# Mutating a minibinder against a carboxymuconolactone decarboxylase family protein

The target is a carboxymuconolactone decarboxylase family protein from Actinomycetes.

Target sequence: MTETAGTHTVGDGFGGTVGDEERHKRGMDRMRQVLGPHADTVLGDLAEVAPELGRFIVEFAYGEVHSSPGLDHRQRSLVAISVLSGIGGCDPALGLHVHGALNVGLDPSEIVEAVMQCAVYAGFPRALCAMAVVRKVFEERGVLPRE

Starting binder, 94 residues: SELTPKEELKEILDEYAAEYGFDEEERENAARLVKSLGRKKGGKLDFYQLYSFLANLKAENRKKILKSKKFIDLLKKNFTDEQYEQLIKLGEED

The largely helical site includes the target's Arg32 to His38, His73 and Arg74, Leu102 to Pro108, and Arg141 with the loop that follows it. All structures and outcomes here are computational predictions, not measurements.

Each step mutates the reference, the best binder so far, and is compared with it. Mutations carry forward only when a new reference is declared.

## Step 1: Tryptophan in place of Arg39, aspartate in place of Tyr48

In the starting binder, Arg39 rests against target Pro108, and Tyr48 against target Pro37, His38 and Arg141. Predicted binding is essentially unchanged. Trp39 spreads across target Leu102, Gly105 to Pro108 and Val143, while Asp48 forms a salt bridge with target Arg141. These added contacts leave the lack of gain unexplained.

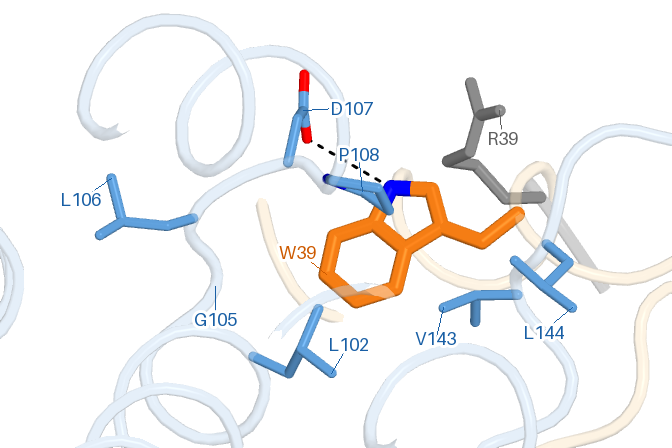
Tryptophan (orange) in place of Arg39 (gray), with target residues (blue) including Leu102, Pro108 and Val143. These views use one predicted model apiece and draw its polar contacts as dashes; the text counts only contacts that most of the models share.

## Step 2: Lysine in place of Arg32, phenylalanine in place of Tyr51

Binder Arg32 touches target Arg74 and Gly105, and Tyr51 lies against target Gly36 and Pro37. Predicted binding is much weaker, and the binder cannot be placed reliably. Although both mutations are conservative, the lost guanidinium group, hydroxyl or both may matter.

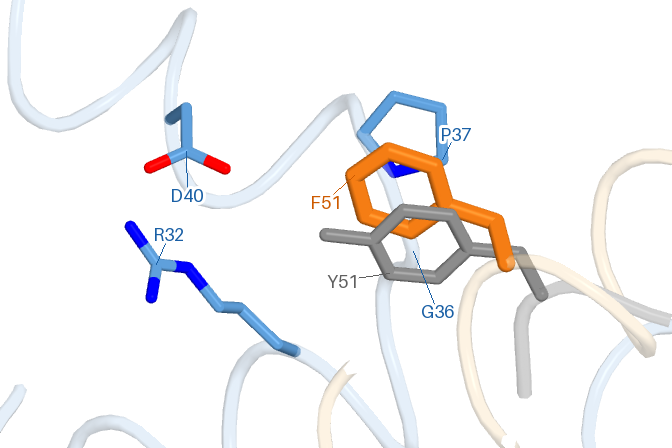
Phenylalanine in place of Tyr51, near target Gly36 and Pro37.

## Step 3: Leucine in place of Tyr51, aspartate in place of Asn56

On binder helix 3, Tyr51 covers target Gly36 and Pro37, while Asn56 touches target Gln33 and hydrogen-bonds to His73. Computed binding goes down sharply, leaving no dependable pose. Losing either the flat ring or the amide's hydrogen-bond donor could be responsible.

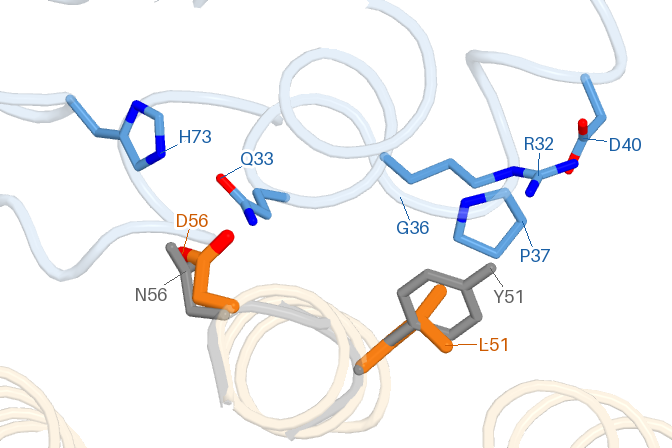
Leucine in place of Tyr51 and aspartate in place of Asn56, overlaid on the earlier pose near target Pro37 and His73.

## Step 4: Arginine in place of Lys40, aspartate in place of Tyr48

Lys40, in a binder loop, hydrogen-bonds to the backbone of target Arg141; Tyr48 contacts target Pro37, His38 and Arg141. The pair is expected to enhance affinity, and the variant becomes the reference.

Arg40 keeps the backbone bond, while Asp48 adds a hydrogen bond to target His38 and a salt bridge to Arg141. A carboxylate plausibly suits this basic patch, but it brings no net gain in step 1, so its companion mutation seems to matter.

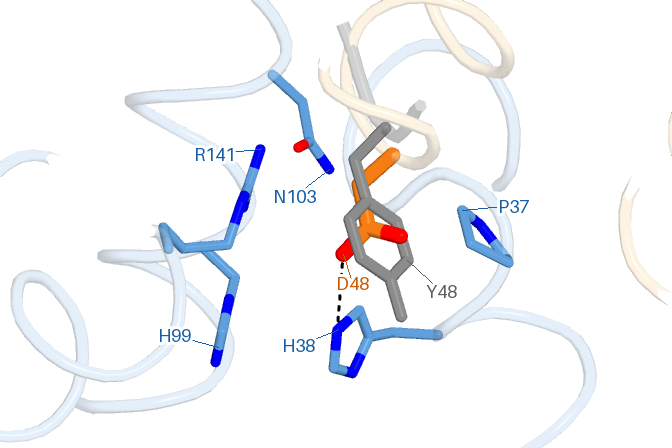
Aspartate in place of Tyr48, near target His38 and Arg141.

## Step 5: Glutamate in place of Gln49, lysine in place of Ala55

Binder Gln49 touches target Asn103, and Ala55 sits against target Arg32 and Gln33. Predicted binding is greatly reduced. Glu49 retains its contact, and Lys55 gains a salt bridge to target Asp29. Confining new charges at the interface may cost more than that bridge returns.

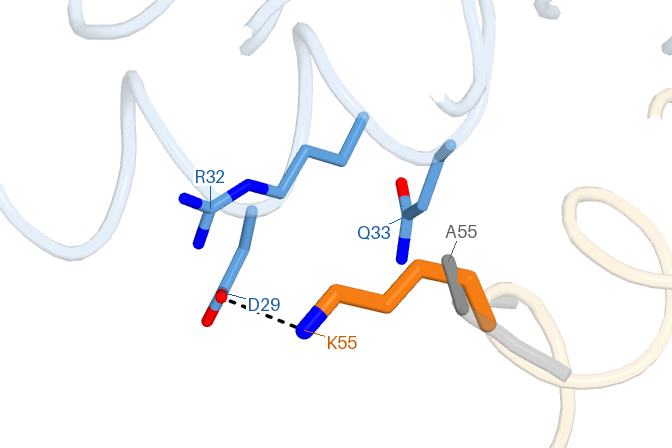
Lysine in place of Ala55, near target Asp29, Arg32 and Gln33.

## Step 6: Phenylalanine in place of Tyr51, aspartate in place of Ser52

Tyr51 now meets target Arg32, Gly36 and Pro37; binder Ser52 hydrogen-bonds to the backbone of target Gln33. These mutations are predicted to impair binding severely, and no credible complex emerges. Both remove a hydroxyl, and aspartate may also bury a charge.

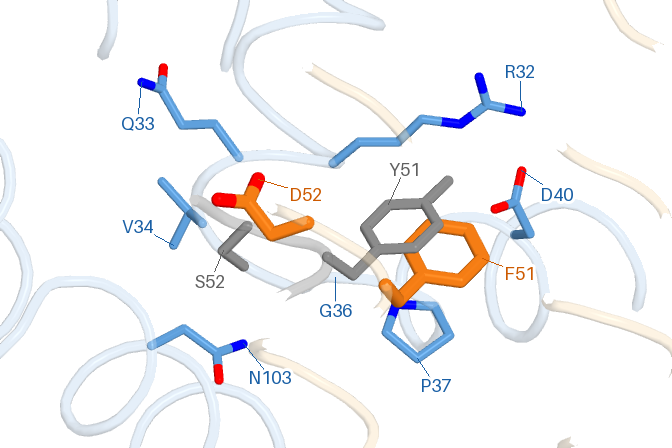
Phenylalanine in place of Tyr51 and aspartate in place of Ser52, near target Gln33 and Pro37.

## Step 7: Serine in place of Gln49, threonine in place of Ser52

Both original residues touch target Asn103, and Ser52 also bonds to the backbone of target Gln33. Predicted binding is improved, making this the reference. Ser49 hydrogen-bonds to target Arg141, while Thr52 nestles against target Gln33 and Asn103 without the backbone bond. Either the new bond or threonine's extra methyl group could explain the gain.

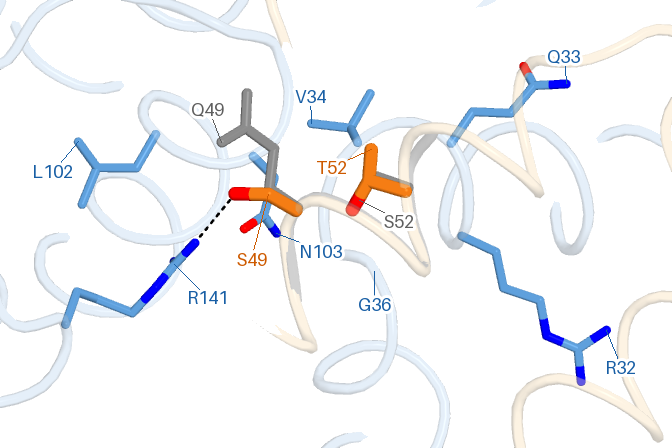
Serine in place of Gln49 and threonine in place of Ser52, near target Gln33, Asn103 and Arg141.

## Step 8: Proline in place of Asp46, leucine in place of Asn56

Binder loop residue Asp46 forms a salt bridge with target Arg141, and Asn56 hydrogen-bonds to target Gln33 and His73. Computed binding goes down steeply, and the binder's position becomes uncertain. Neither new side chain can supply those polar interactions, a likely cause.

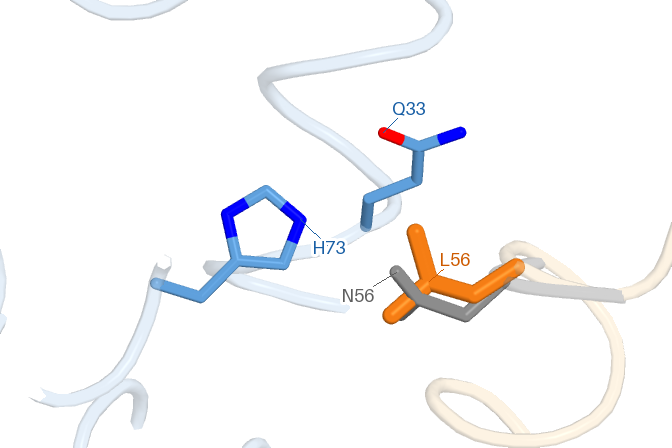
Leucine in place of Asn56, overlaid on the earlier pose near target Gln33 and His73.

## Step 9: Lysine in place of both Arg39 and Ala55

Binder Arg39 now pairs with target Asp107 and touches Pro108; Ala55 adjoins target Arg32 and Gln33. Predicted binding is weaker. Lys39 keeps the salt bridge but loses the packing, and Lys55 again reaches target Asp29. Binder Glu93 loses its bridge to target Arg32, so the losses may outweigh the gains.

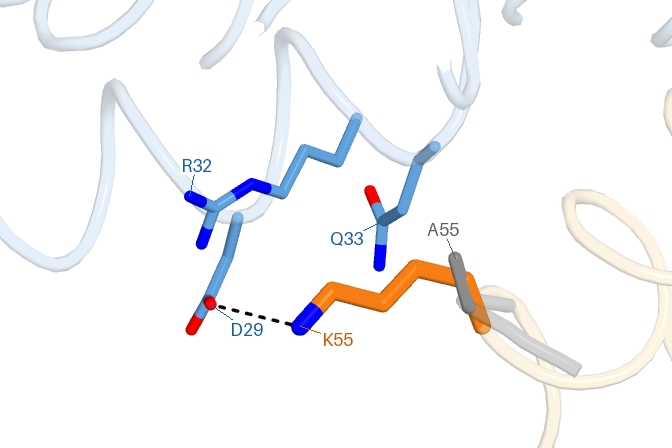
Lysine in place of Ala55, beside target Asp29, Arg32 and Gln33.

## Step 10: Lysine in place of Ser49, asparagine in place of Gln86

Ser49 hydrogen-bonds to target Arg141, whereas Gln86, on binder helix 6, only grazes target Pro37. The change is expected to reduce affinity substantially. Lys49 touches target Leu102 instead, and Asn86 makes no lasting contact. A positive charge probably fits poorly near target Arg141.

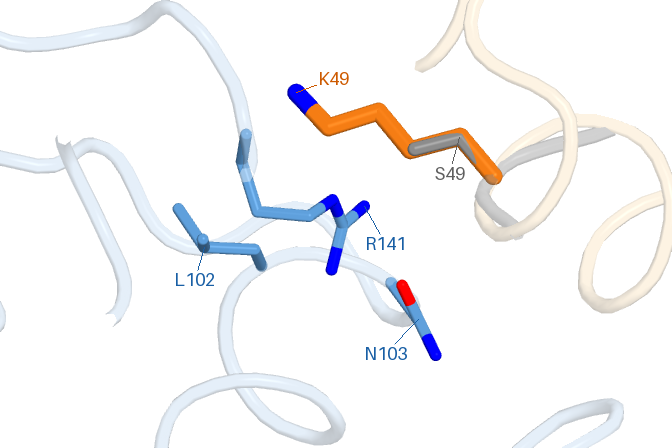
Lysine in place of Ser49, near target Leu102 and Arg141.

## Step 11: Isoleucine in place of Asp48, glutamate in place of Asp94

Asp48 bonds to target His38 and Arg141, while the binder's terminal Asp94 brushes target Lys25. Predicted binding is far weaker. Glu94 remains peripheral, and Ile48 touches the same patch without polar bonds, suggesting that packing cannot replace the carboxylate. Binder Arg39 also loses its bridge to target Asp107.

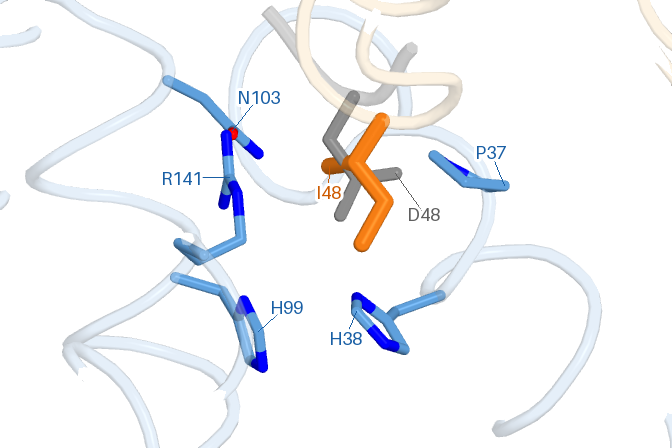
Isoleucine in place of Asp48, near target Pro37, His38 and Arg141.

## Step 12: Glycine in place of Ala55, isoleucine in place of Asn56

Both original residues hydrogen-bond to target Gln33, and Asn56 also to target His73. Computed binding goes down markedly, with no trustworthy pose. Glycine may loosen helix 3, and isoleucine's side chain cannot form hydrogen bonds.

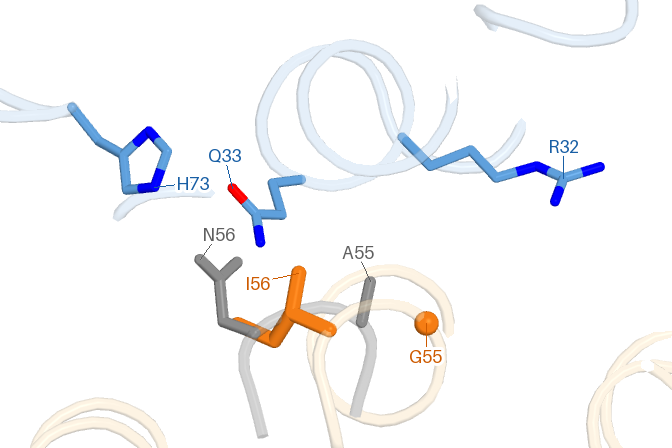
Glycine in place of Ala55 and isoleucine in place of Asn56, near target Gln33 and His73.

## Step 13: Lysine in place of Glu19, tryptophan in place of Arg39, serine in place of Glu93, asparagine in place of Asp94

Binder Glu19 has no stable target contact. Arg39 engages target Asp107 and Pro108, Glu93 pairs with target Arg32, and Asp94 skims target Lys25. Predicted binding is stronger, and all four mutations enter the new reference.

Trp39 covers target Leu102, Gly105 to Pro108 and Val143, hydrogen-bonding to Asp107. The Asn94 backbone bonds to target Lys25, while Lys19 and Ser93 make no persistent contact. Burial of the indole ring is a plausible reason, but no variant isolates it, and step 1 suggests that any benefit depends on the surrounding sequence.

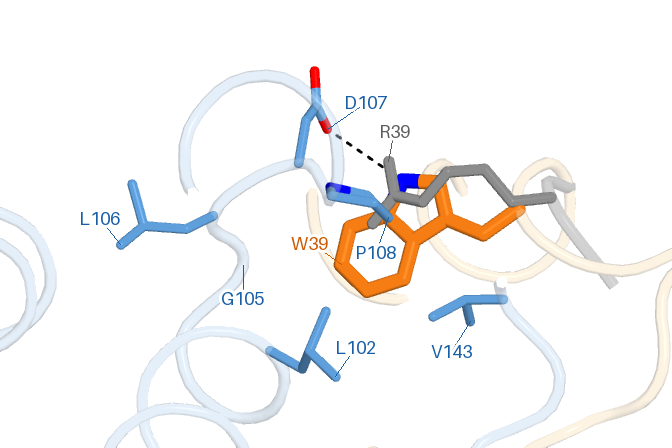
Tryptophan in place of Arg39, near target Leu102, Asp107, Pro108 and Val143.

## Step 14: Glutamate in place of Tyr51, leucine in place of Thr52

Binder Tyr51 lies over target Arg32, Gly36 and Pro37, and Thr52 against target Gln33 and Asn103. Predicted binding is drastically reduced, and no reliable arrangement appears. Glutamate gives up the aromatic surface, and leucine may be too bulky.

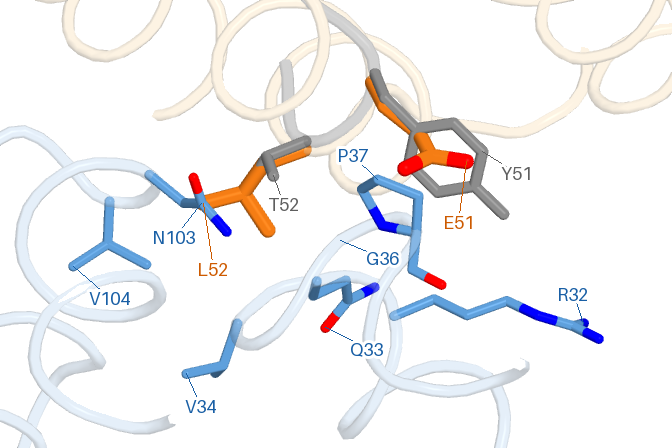
Glutamate in place of Tyr51 and leucine in place of Thr52, overlaid on the earlier pose near target Gln33, Pro37 and Asn103.

## Step 15: Threonine in place of Trp39, arginine in place of Thr52

Trp39 occupies the patch around target Pro108, and Thr52 meets target Gln33 and Asn103. This pair is predicted to impair binding greatly, leaving the pose unresolved. Threonine probably covers too little of the patch, while arginine may crowd its neighbors.

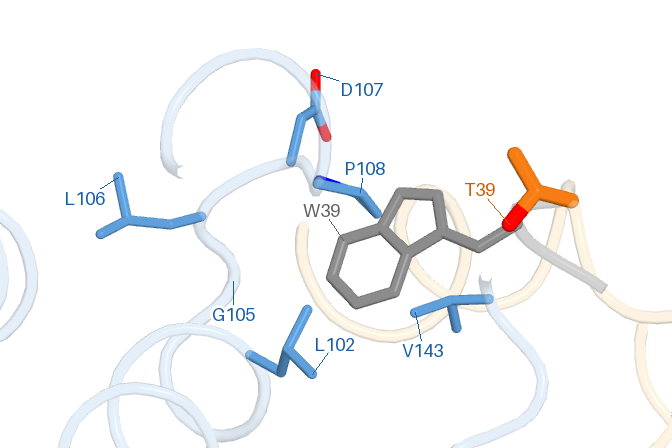
Threonine in place of Trp39, overlaid on the earlier pose near target Leu102 and Pro108.

## Step 16: Isoleucine in place of Arg40, tyrosine in place of Asp48 and Asn56, glutamate in place of Ala55

Binder Arg40 and Asp48 bond to target Arg141, Ala55 and Asn56 to target Gln33, and Asn56 also to target His73. Computed binding goes down a long way. Ile40 and Glu55 make only glancing contact, the tyrosines pack without polar bonds, and Trp39 loses part of its footprint. Several anchors appear to weaken together.

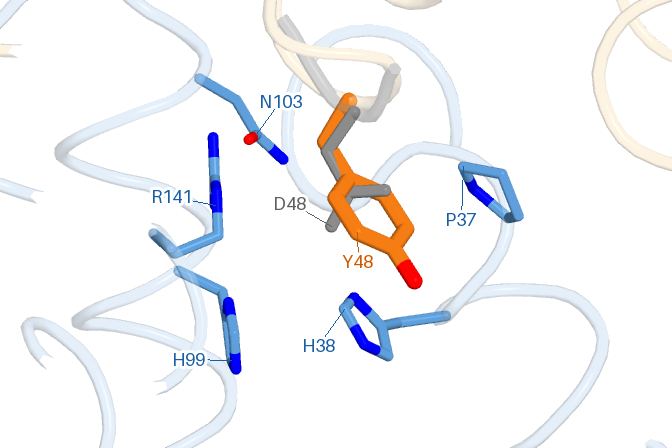
Tyrosine in place of Asp48, near target Pro37, His38 and Arg141.

## Step 17: Glutamate in place of Arg32, histidine in place of Lys35

On binder helix 2, Arg32 touches target Gly105 and the like-charged Arg74, while Lys35 forms a salt bridge with target Asp107. Predicted binding is much reduced. Glu32 ends up near target Asp107 without pairing with Arg74, and His35 loses the bridge. Repulsion seems to replace attraction at that aspartate.

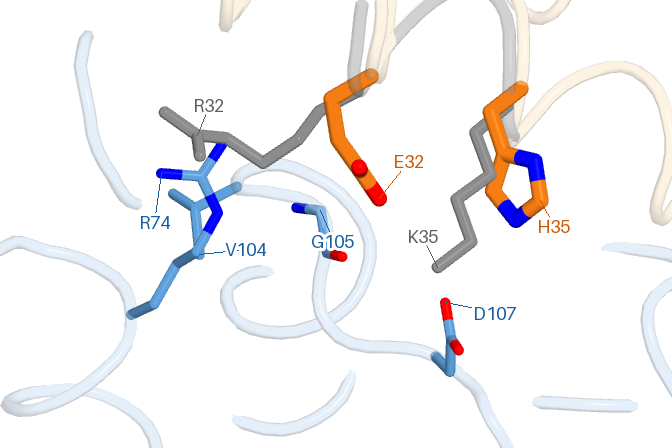
Glutamate in place of Arg32 and histidine in place of Lys35, near target Arg74 and Asp107.

## Step 18: Tyrosine in place of Arg32, glutamine in place of Trp39, tryptophan in place of Asp48, histidine in place of Ala55

The original binder residues contact target Arg74, Pro108, Arg141 and Gln33, respectively, among others. A large reduction in affinity is expected. With no dependable structure the cause is uncertain, though losing both the ring at 39 and the charge at 48 probably contributes.

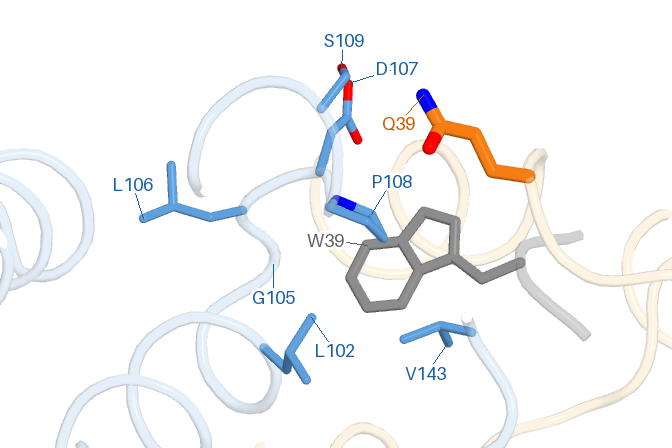
Glutamine in place of Trp39, near target Leu102, Pro108 and Val143.

## What the target wants from a binder

The best design comes from step 13 and includes the mutations of steps 4 and 7. Its interface is confidently modelled, and its predicted binding is far stronger than that of the starting binder.

Final sequence: SELTPKEELKEILDEYAAKYGFDEEERENAARLVKSLGWRKGGKLDFDSLYTFLANLKAENRKKILKSKKFIDLLKKNFTDEQYEQLIKLGESN

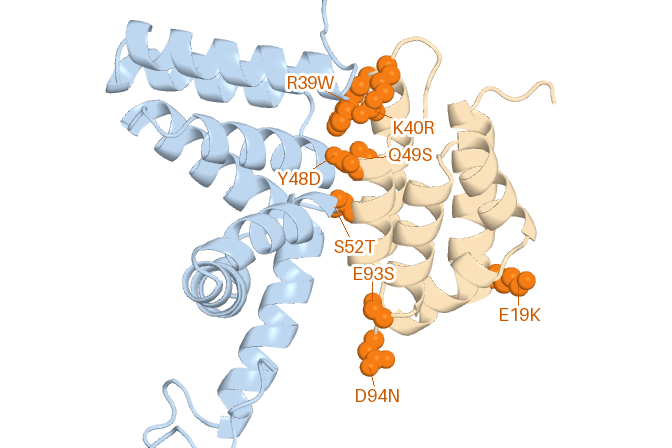
The final complex, with the target pale blue, the binder pale orange and side chains that differ from the start as orange spheres.

The predictions favor surrounding target Arg141 with polar partners: aspartates at binder positions 46 and 48, serine at 49, and arginine at 40 bonding to its backbone. On helix 2, they favor tryptophan at 39 across target Leu102, Pro108 and Val143, lysine at 35 opposite target Asp107, and arginine retained at 32.

Along helix 3, they favor tyrosine at 51 over target Gly36 and Pro37, small threonine and alanine at 52 and 55 against target Gln33, and asparagine at 56 bonding to target His73.

The predictions disfavor variants with bulky or charged residues at 52 or 55, charge at 49, a hydrophobic replacement for Asp48, or a replacement for Tyr51 or Asn56. Because every step combines mutations, each preference remains an inference.